Biochemist: The target is lipopolysaccharide core biosynthesis protein from Enterobacteriaceae: MTRQYVVIQPTARQLFKCWDNDKFSRVIDAVQRRGYQVVLTSGPATDEIACVDDIARGCETIPVTGLAGKTRFPELGALIDHADLFIGVDSAPGHIAAAVKTPVICLFGATDHVFWRPWTDDMIQFWAGNYEPMPERHELDRNKKYLSVIPAEDVIAATEKMLPHEARPIDLDSLV

The starting nanobody is: EVQLVESGGGLVQAGGSLRLSCVASGITSDLFFLAWYRQPPGNERDWVATIIGEVKLYADSVKGRFTVSRDNAKNTLYLQMNSLEPEDTATYYCWDDTRGIWGQGTLVTVSS

The predicted pose of the binder on its target:
Amino acid sequence: MTRQYVVIQPTARQLFKCWDNDKFSRVIDAVQRRGYQVVLTSGPATDEIACVDDIARGCETIPVTGLAGKTRFPELGALIDHADLFIGVDSAPGHIAAAVKTPVICLFGATDHVFWRPWTDDMIQFWAGNYEPMPERHELDRNKKYLSVIPAEDVIAATEKMLPHEARPIDLDSLV
Amino acid sequence: EVQLVESGGGLVQAGGSLRLSCVASGITSDLFFLAWYRQPPGNERDWVATIIGEVKLYADSVKGRFTVSRDNAKNTLYLQMNSLEPEDTATYYCWDDTRGIWGQGTLVTVSS
């Protein structure tokens, strides 16, 4: 019996495309309380792997982190294809999720959220511009996390819509 | 309690083959994320291969020579190692990422 799981790639090469680490930790805990295993992925850069580690440390239940920096696109595609949900930011993995028809939650900030939208109907997109005005391209501060205006509560609610059932029970390691 | 126990290590000539096993005890069903790592003498522990769900991943240094597999009925992870080279000499460890536990390791020595 294969465990049900959610893939989250929280990282991008550019800081301004990233969401707050503690908000990802809250989303992870909410998803895992419903019995889904969260699997974190990242690109190979040291700061991306460190970001995954920081998010995991913020969780009540440590998610799977052993793939951080280890997935190339074919393996990432296979992983996402078997997942119940993909959550990510404005980067290539969201488009992979759309291509394999896995449900997607994606978070966009100061980039063109219409143009770069993953091509799928099975998606909830959060755009920071719905919460406060985004800068013009020439005014972009590449050191600012524009996504911080998106509340964790809204993303958690989206996970409840896209995962309408609790995960199937599995046998647990029970130790007294 | 959950424990991982590796076996199948030993001395083998270059070009030979070995099959390592990692048996998970104390559970009956769920081996979601299992991996092989190895620690060459005097070096850090290096990732070798992972099986997660239905997906298999390999370090570049072992692709095409090593195959990871799982037998869920036996709660056992395998590493088939072919075309062994002296550089493959290491203690091989099993890792369960879901539970955060290591096995005790099994030594593989490849002689030239």

Structural biologist: Every structure and effect discussed here is computed, not measured.

Biochemist: Numbering sequentially along each chain, is the binder mutation Leu57→Phe bad news for binding?

Structural biologist: No, it's predicted to be good news, and this mutant becomes the current lead. In CDR2, Leu57 rests against the target's Leu67, Thr71 and Glu75. Phenylalanine keeps those partners and also reaches target Leu79, so its larger ring probably covers this hydrophobic patch better.

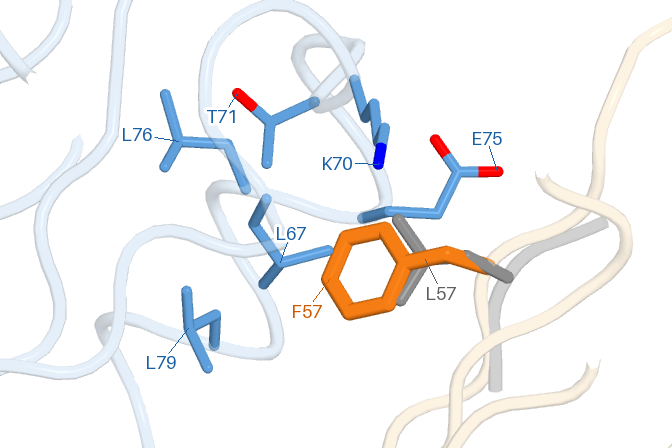
Leu57→Phe, old side chain gray and new orange, with target residues including Leu67, Thr71, Glu75 and Leu79 in blue. Throughout, dashed lines are the polar contacts of just the one model drawn; the text goes by what most predictions agree on, which may be fewer bonds.

Biochemist: What would you expect from Phe57→Lys?

Structural biologist: Expect much weaker binding. No reliable pose emerges, so the new contacts are unknown. Plausibly, a flexible, charged chain cannot replace a ring against the target's Leu67 and Leu79.

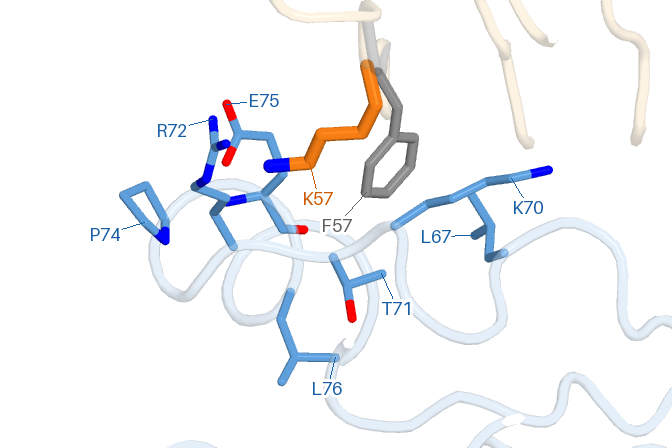
Phe57→Lys laid onto the earlier pose, near target Leu67, Lys70 and Glu75.

Biochemist: After Lys56→His + Asp97→Leu, does the nanobody bind more or less avidly?

Structural biologist: Far less avidly, the prediction suggests, with no convincing placement. Lys56 only grazes target Glu75, whereas Asp97, in CDR3, touches target Val64 and hydrogen-bonds to the backbone of Thr65 and Gly66. Leucine's side chain cannot make those bonds, which makes it the likelier culprit, though neither mutation is isolated.

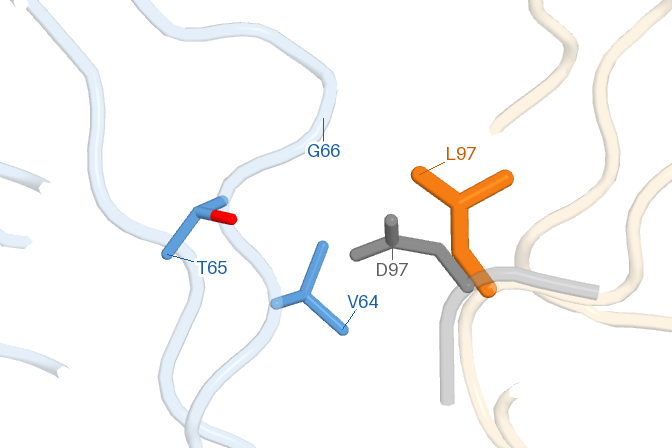
Asp97→Leu laid onto the earlier pose, beside target Val64, Thr65 and Gly66.

Biochemist: I need a binder at least as good as the current lead. Does Phe57→His clear that bar?

Structural biologist: No, its predicted binding falls far short, and its position is uncertain. Histidine keeps a ring but is smaller and more polar, so the target's leucines apparently need a hydrophobic partner.

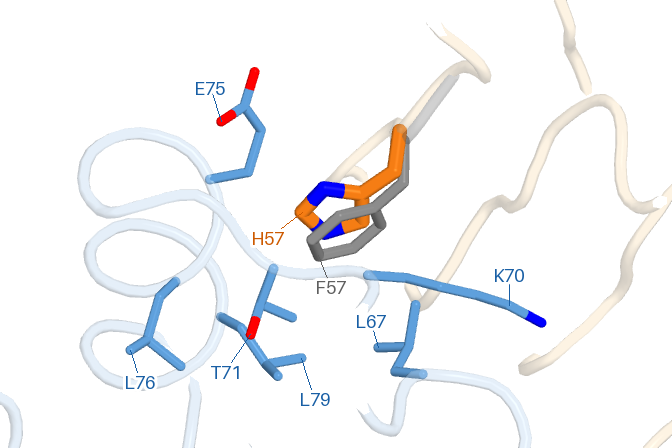
Phe57→His laid onto the earlier pose, near target Leu67, Thr71 and Leu79.

Biochemist: True or false: Ser29→Gly + Thr98→Val binds less tightly than the current lead.

Structural biologist: False; it's predicted to bind more tightly, and both mutations carry forward. Before and after, position 29 skims the target around Ile170 and Leu172, while 98 brushes its Arg3, Gln37 and Val64. Elsewhere, binder Lys63 gains a salt bridge to target Glu75. The benefit may be indirect, since the local contacts hardly explain it.

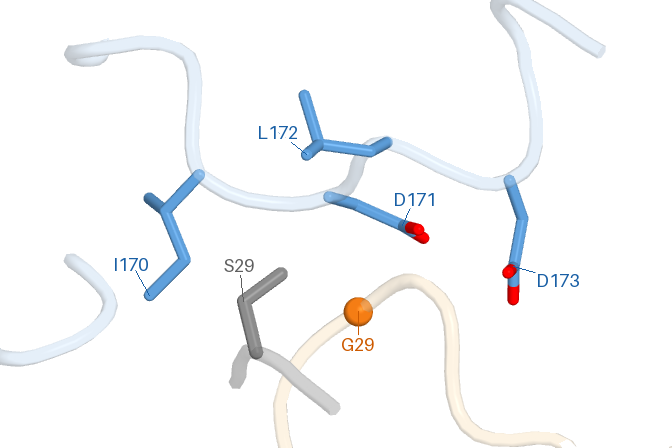
Ser29→Gly beside target Ile170, Asp171, Leu172 and Asp173.

Biochemist: Is Gly29→Asn + Asp97→Thr bad news?

Structural biologist: Yes, very bad news for predicted binding, with no dependable pose. Gly29 has little target contact, although its flexibility might matter. Threonine can hydrogen-bond, but may not reproduce aspartate's hold on the target backbone at Thr65 and Gly66.

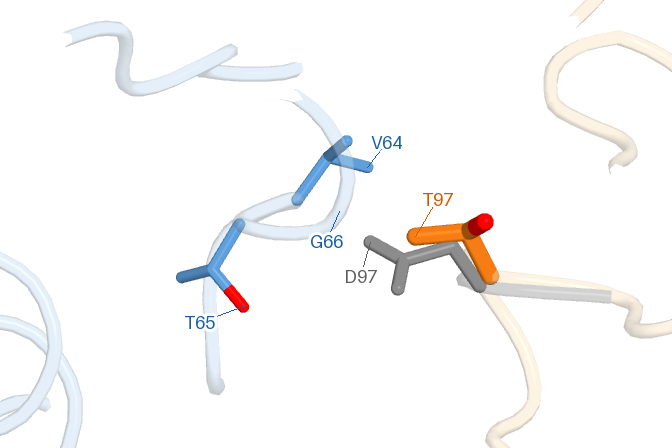
Asp97→Thr laid onto the earlier pose, beside target Val64, Thr65 and Gly66.

Biochemist: What should I expect from Phe32→Ile + Phe33→Ile?

Structural biologist: Expect weaker binding. In CDR1, Phe32 spreads across the target's Arg3, Tyr5, Gln37, Val39 and Val64; Ile32 finds no lasting contact. Phe33 meets target Val64, Gly66 and Leu67; Ile33 keeps only Val64. The binder shifts, and its Asp30 loses a salt bridge to target Arg3. Hydrophobicity alone seems insufficient to replace both rings.

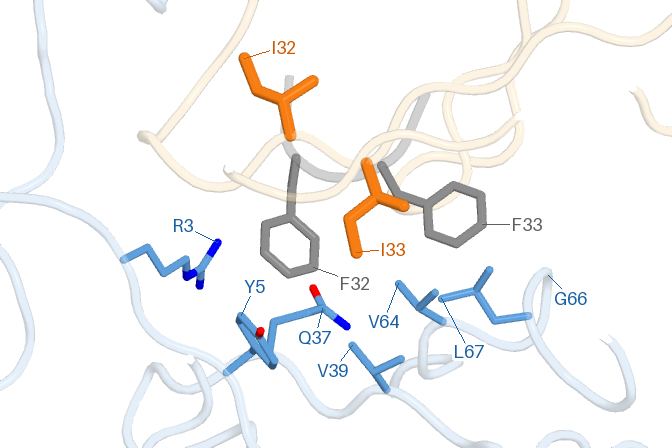
Phe32→Ile + Phe33→Ile near target Arg3, Tyr5, Val64 and Leu67.

Biochemist: With Phe57→Arg, is binding more or less avid?

Structural biologist: Far less avid in the prediction, which cannot place the binder reliably. Arginine could in principle pair with target Glu75, but that apparently doesn't compensate for removing the ring from the neighboring leucines.

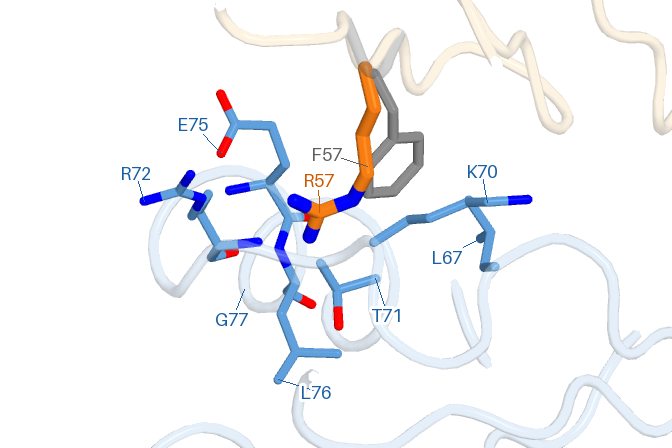
Phe57→Arg laid onto the earlier pose, near target Leu67, Arg72 and Glu75.

Biochemist: Does Asp30→Trp + Asp97→Ser at least match the current lead?

Structural biologist: No, modelled binding falls far short. Trp30 still touches target Arg3, but loses the salt bridge and the contact with Ile170. Ser97 keeps target Val64 without the backbone hydrogen bonds. The pose shifts, with binder Phe33 taking over target Gln37 and Val39 from Phe32. Either lost polar anchor could be responsible.

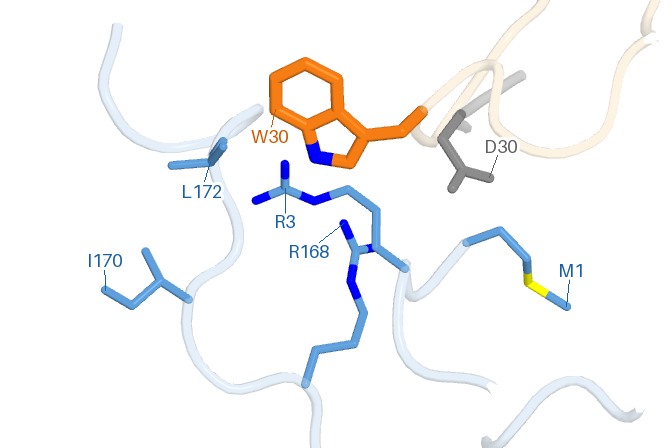
Asp30→Trp near target Arg3, Arg168 and Ile170.

Biochemist: True or false: Lys56→Tyr + Arg99→Pro binds less tightly.

Structural biologist: True, much less tightly, by prediction. Position 56 still only grazes target Glu75, and neither residue at 99 makes a consistent contact. However, binder Asp97 loses its bond to target Gly66, and binder Lys63 approaches the target's similarly charged Arg72. Proline may distort CDR3, though tyrosine could contribute to the loss.

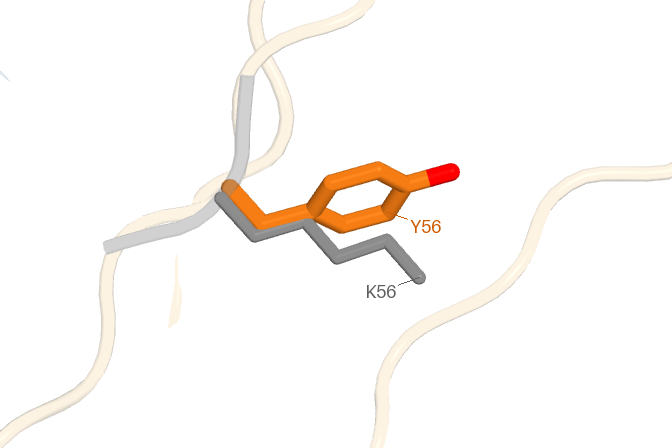
Lys56→Tyr, with no target residue close enough to draw.

Biochemist: Is Phe32→Leu + Thr50→Ala bad news for binding?

Structural biologist: Yes, the computed loss is large. Of the ring's target partners, Leu32 retains only Tyr5 and Gln37. Ala50 gives up threonine's contact with target Leu67, and binder Asp30 leaves target Ile170. Both smaller side chains probably leave surface uncovered.

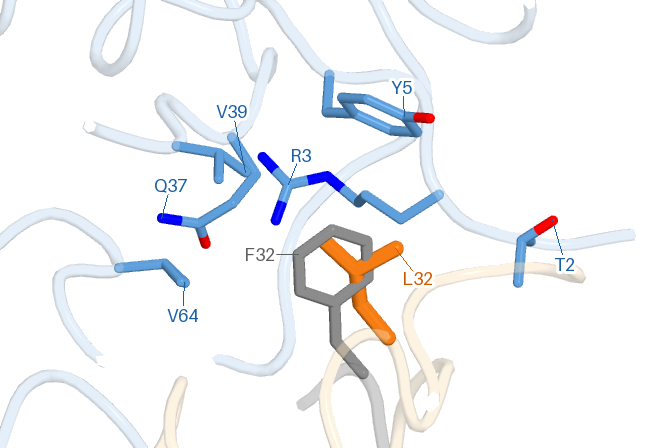
Phe32→Leu near target Arg3, Tyr5, Gln37, Val39 and Val64.

Biochemist: What would you expect with Phe33→Ala + Lys56→Arg?

Structural biologist: Expect stronger binding, probably; this becomes the current lead. Ala33 keeps target Val64 but loses Gly66 and Leu67, while Arg56, like lysine, merely brushes target Glu75. Binder Phe32 also loses target Val64, and binder Asp97 its bond to target Thr65. These contacts don't explain the gain, and neither mutation can take sole credit.

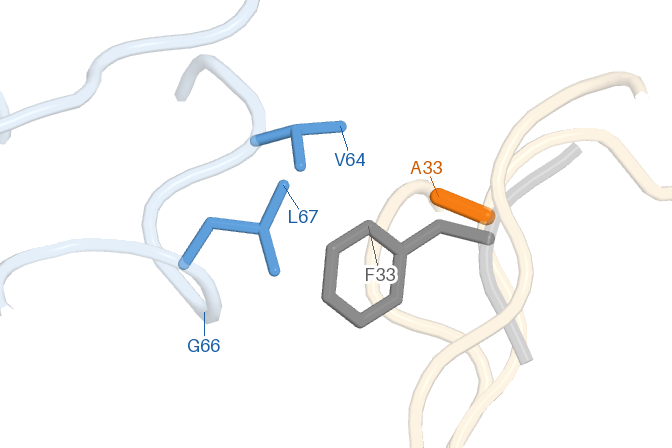
Phe33→Ala beside target Val64, Gly66 and Leu67.

Biochemist: After Phe32→Ile + Ile52→Ala, does it bind more or less avidly?

Structural biologist: Less avidly, as modelled. Ile32 holds target Arg3 and Gln37 but drops Tyr5 and Val39. Ile52, in CDR2, sits against target Leu67 and Leu79, which alanine scarcely reaches. The pose shifts and binder Val55 picks up target Glu75, apparently too little to offset the lost hydrophobic contact.

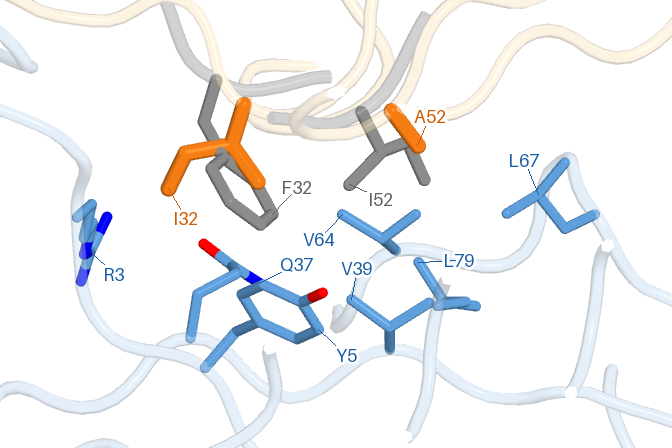
Phe32→Ile + Ile52→Ala near target Tyr5, Val39, Leu67 and Leu79.

Biochemist: Is Ala33→Ser + Asp97→Pro at least as good as the current lead?

Structural biologist: No, it's predicted to fall far short, without a trustworthy pose. Serine adds polarity where alanine meets target Val64. Proline removes the carboxylate that bonds to target Gly66 and constrains the loop. Either could hurt.

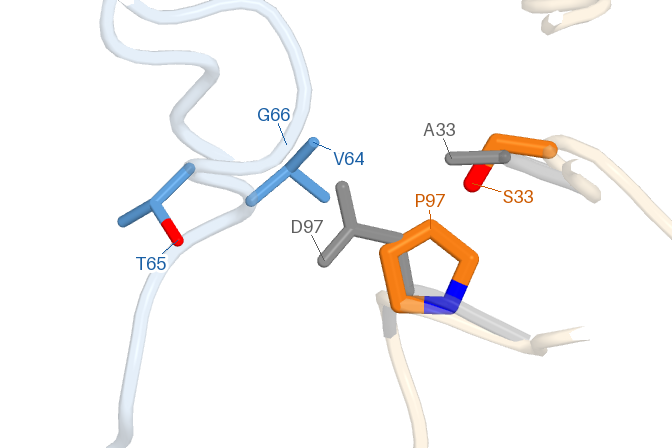
Ala33→Ser + Asp97→Pro laid onto the earlier pose, beside target Val64, Thr65 and Gly66.

Biochemist: True or false: Phe32→Ile + Arg56→Glu weakens binding.

Structural biologist: True, according to the prediction. Ile32 keeps target Arg3, Tyr5 and Gln37 but loses Val39, which binder Ile52 now touches. Binder Asp30 also loses target Ile170. Glu56 puts a negative charge near target Glu75, so repulsion may contribute, although that contact remains marginal.

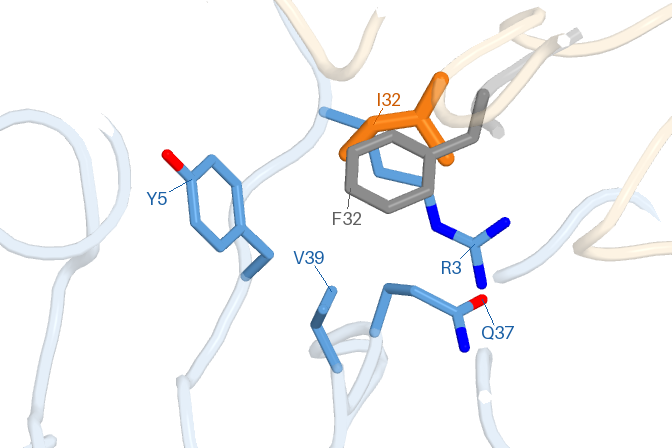
Phe32→Ile near target Arg3, Tyr5, Gln37 and Val39.

Biochemist: Is Ala33→Leu bad news?

Structural biologist: Yes, predicted binding weakens. Leucine keeps target Val64 and adds Leu67, while binder Phe32 and Asp97 regain target Val64 and Thr65, respectively. But binder Ile52 loses target Leu67, and binder Asp30 loses target Ile170. Leucine may compete with Ile52 for the same surface, so added contacts need not help.

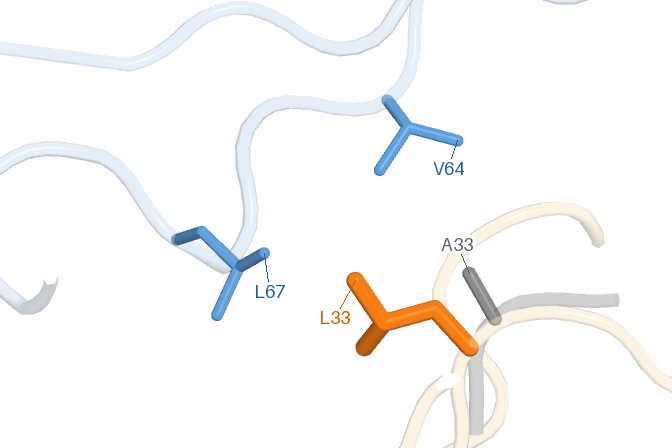
Ala33→Leu beside target Val64 and Leu67.

Biochemist: Which design is best overall?

Structural biologist: The one carrying Ser29→Gly + Phe33→Ala + Lys56→Arg + Leu57→Phe + Thr98→Val. It has a confidently modelled interface and far better predicted binding than the start: EVQLVESGGGLVQAGGSLRLSCVASGITGDLFALAWYRQPPGNERDWVATIIGEVRFYADSVKGRFTVSRDNAKNTLYLQMNSLEPEDTATYYCWDDVRGIWGQGTLVTVSS

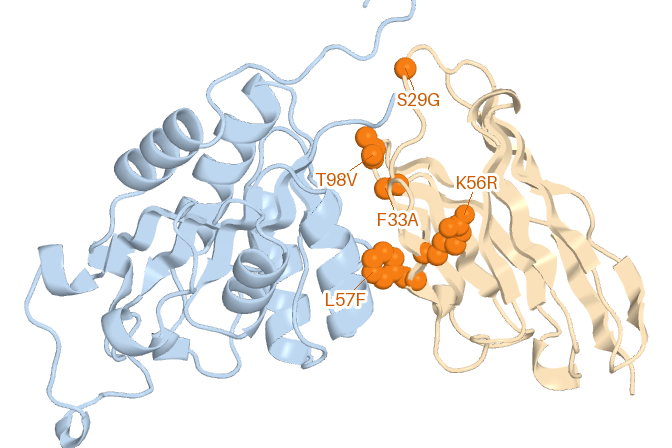
The final complex, target pale blue and binder pale orange, with side chains that differ from the start as orange spheres.

Biochemist: What does this target want from a binder?

Structural biologist: The predictions favor hydrophobic cover for its Leu67 and Leu79, supplied by binder Phe57 and Ile52. The evidence is cleanest at 57, where phenylalanine beats leucine, and lysine, arginine and histidine fare far worse.

They also favor the binder's aromatic Phe32 over target Tyr5 and Val39, its Asp30 paired with target Arg3, and its Asp97 bonded to the target's Gly66 backbone, though that evidence comes from double mutants. In the binder's unmutated framework, Tyr37 and Trp47 meet target Lys70, and Asp60 pairs with target Arg72. At binder position 33, alanine is preferred to leucine. On these predictions, avoid polar or positive side chains at 57, aliphatic replacements at 32, and giving up Asp97.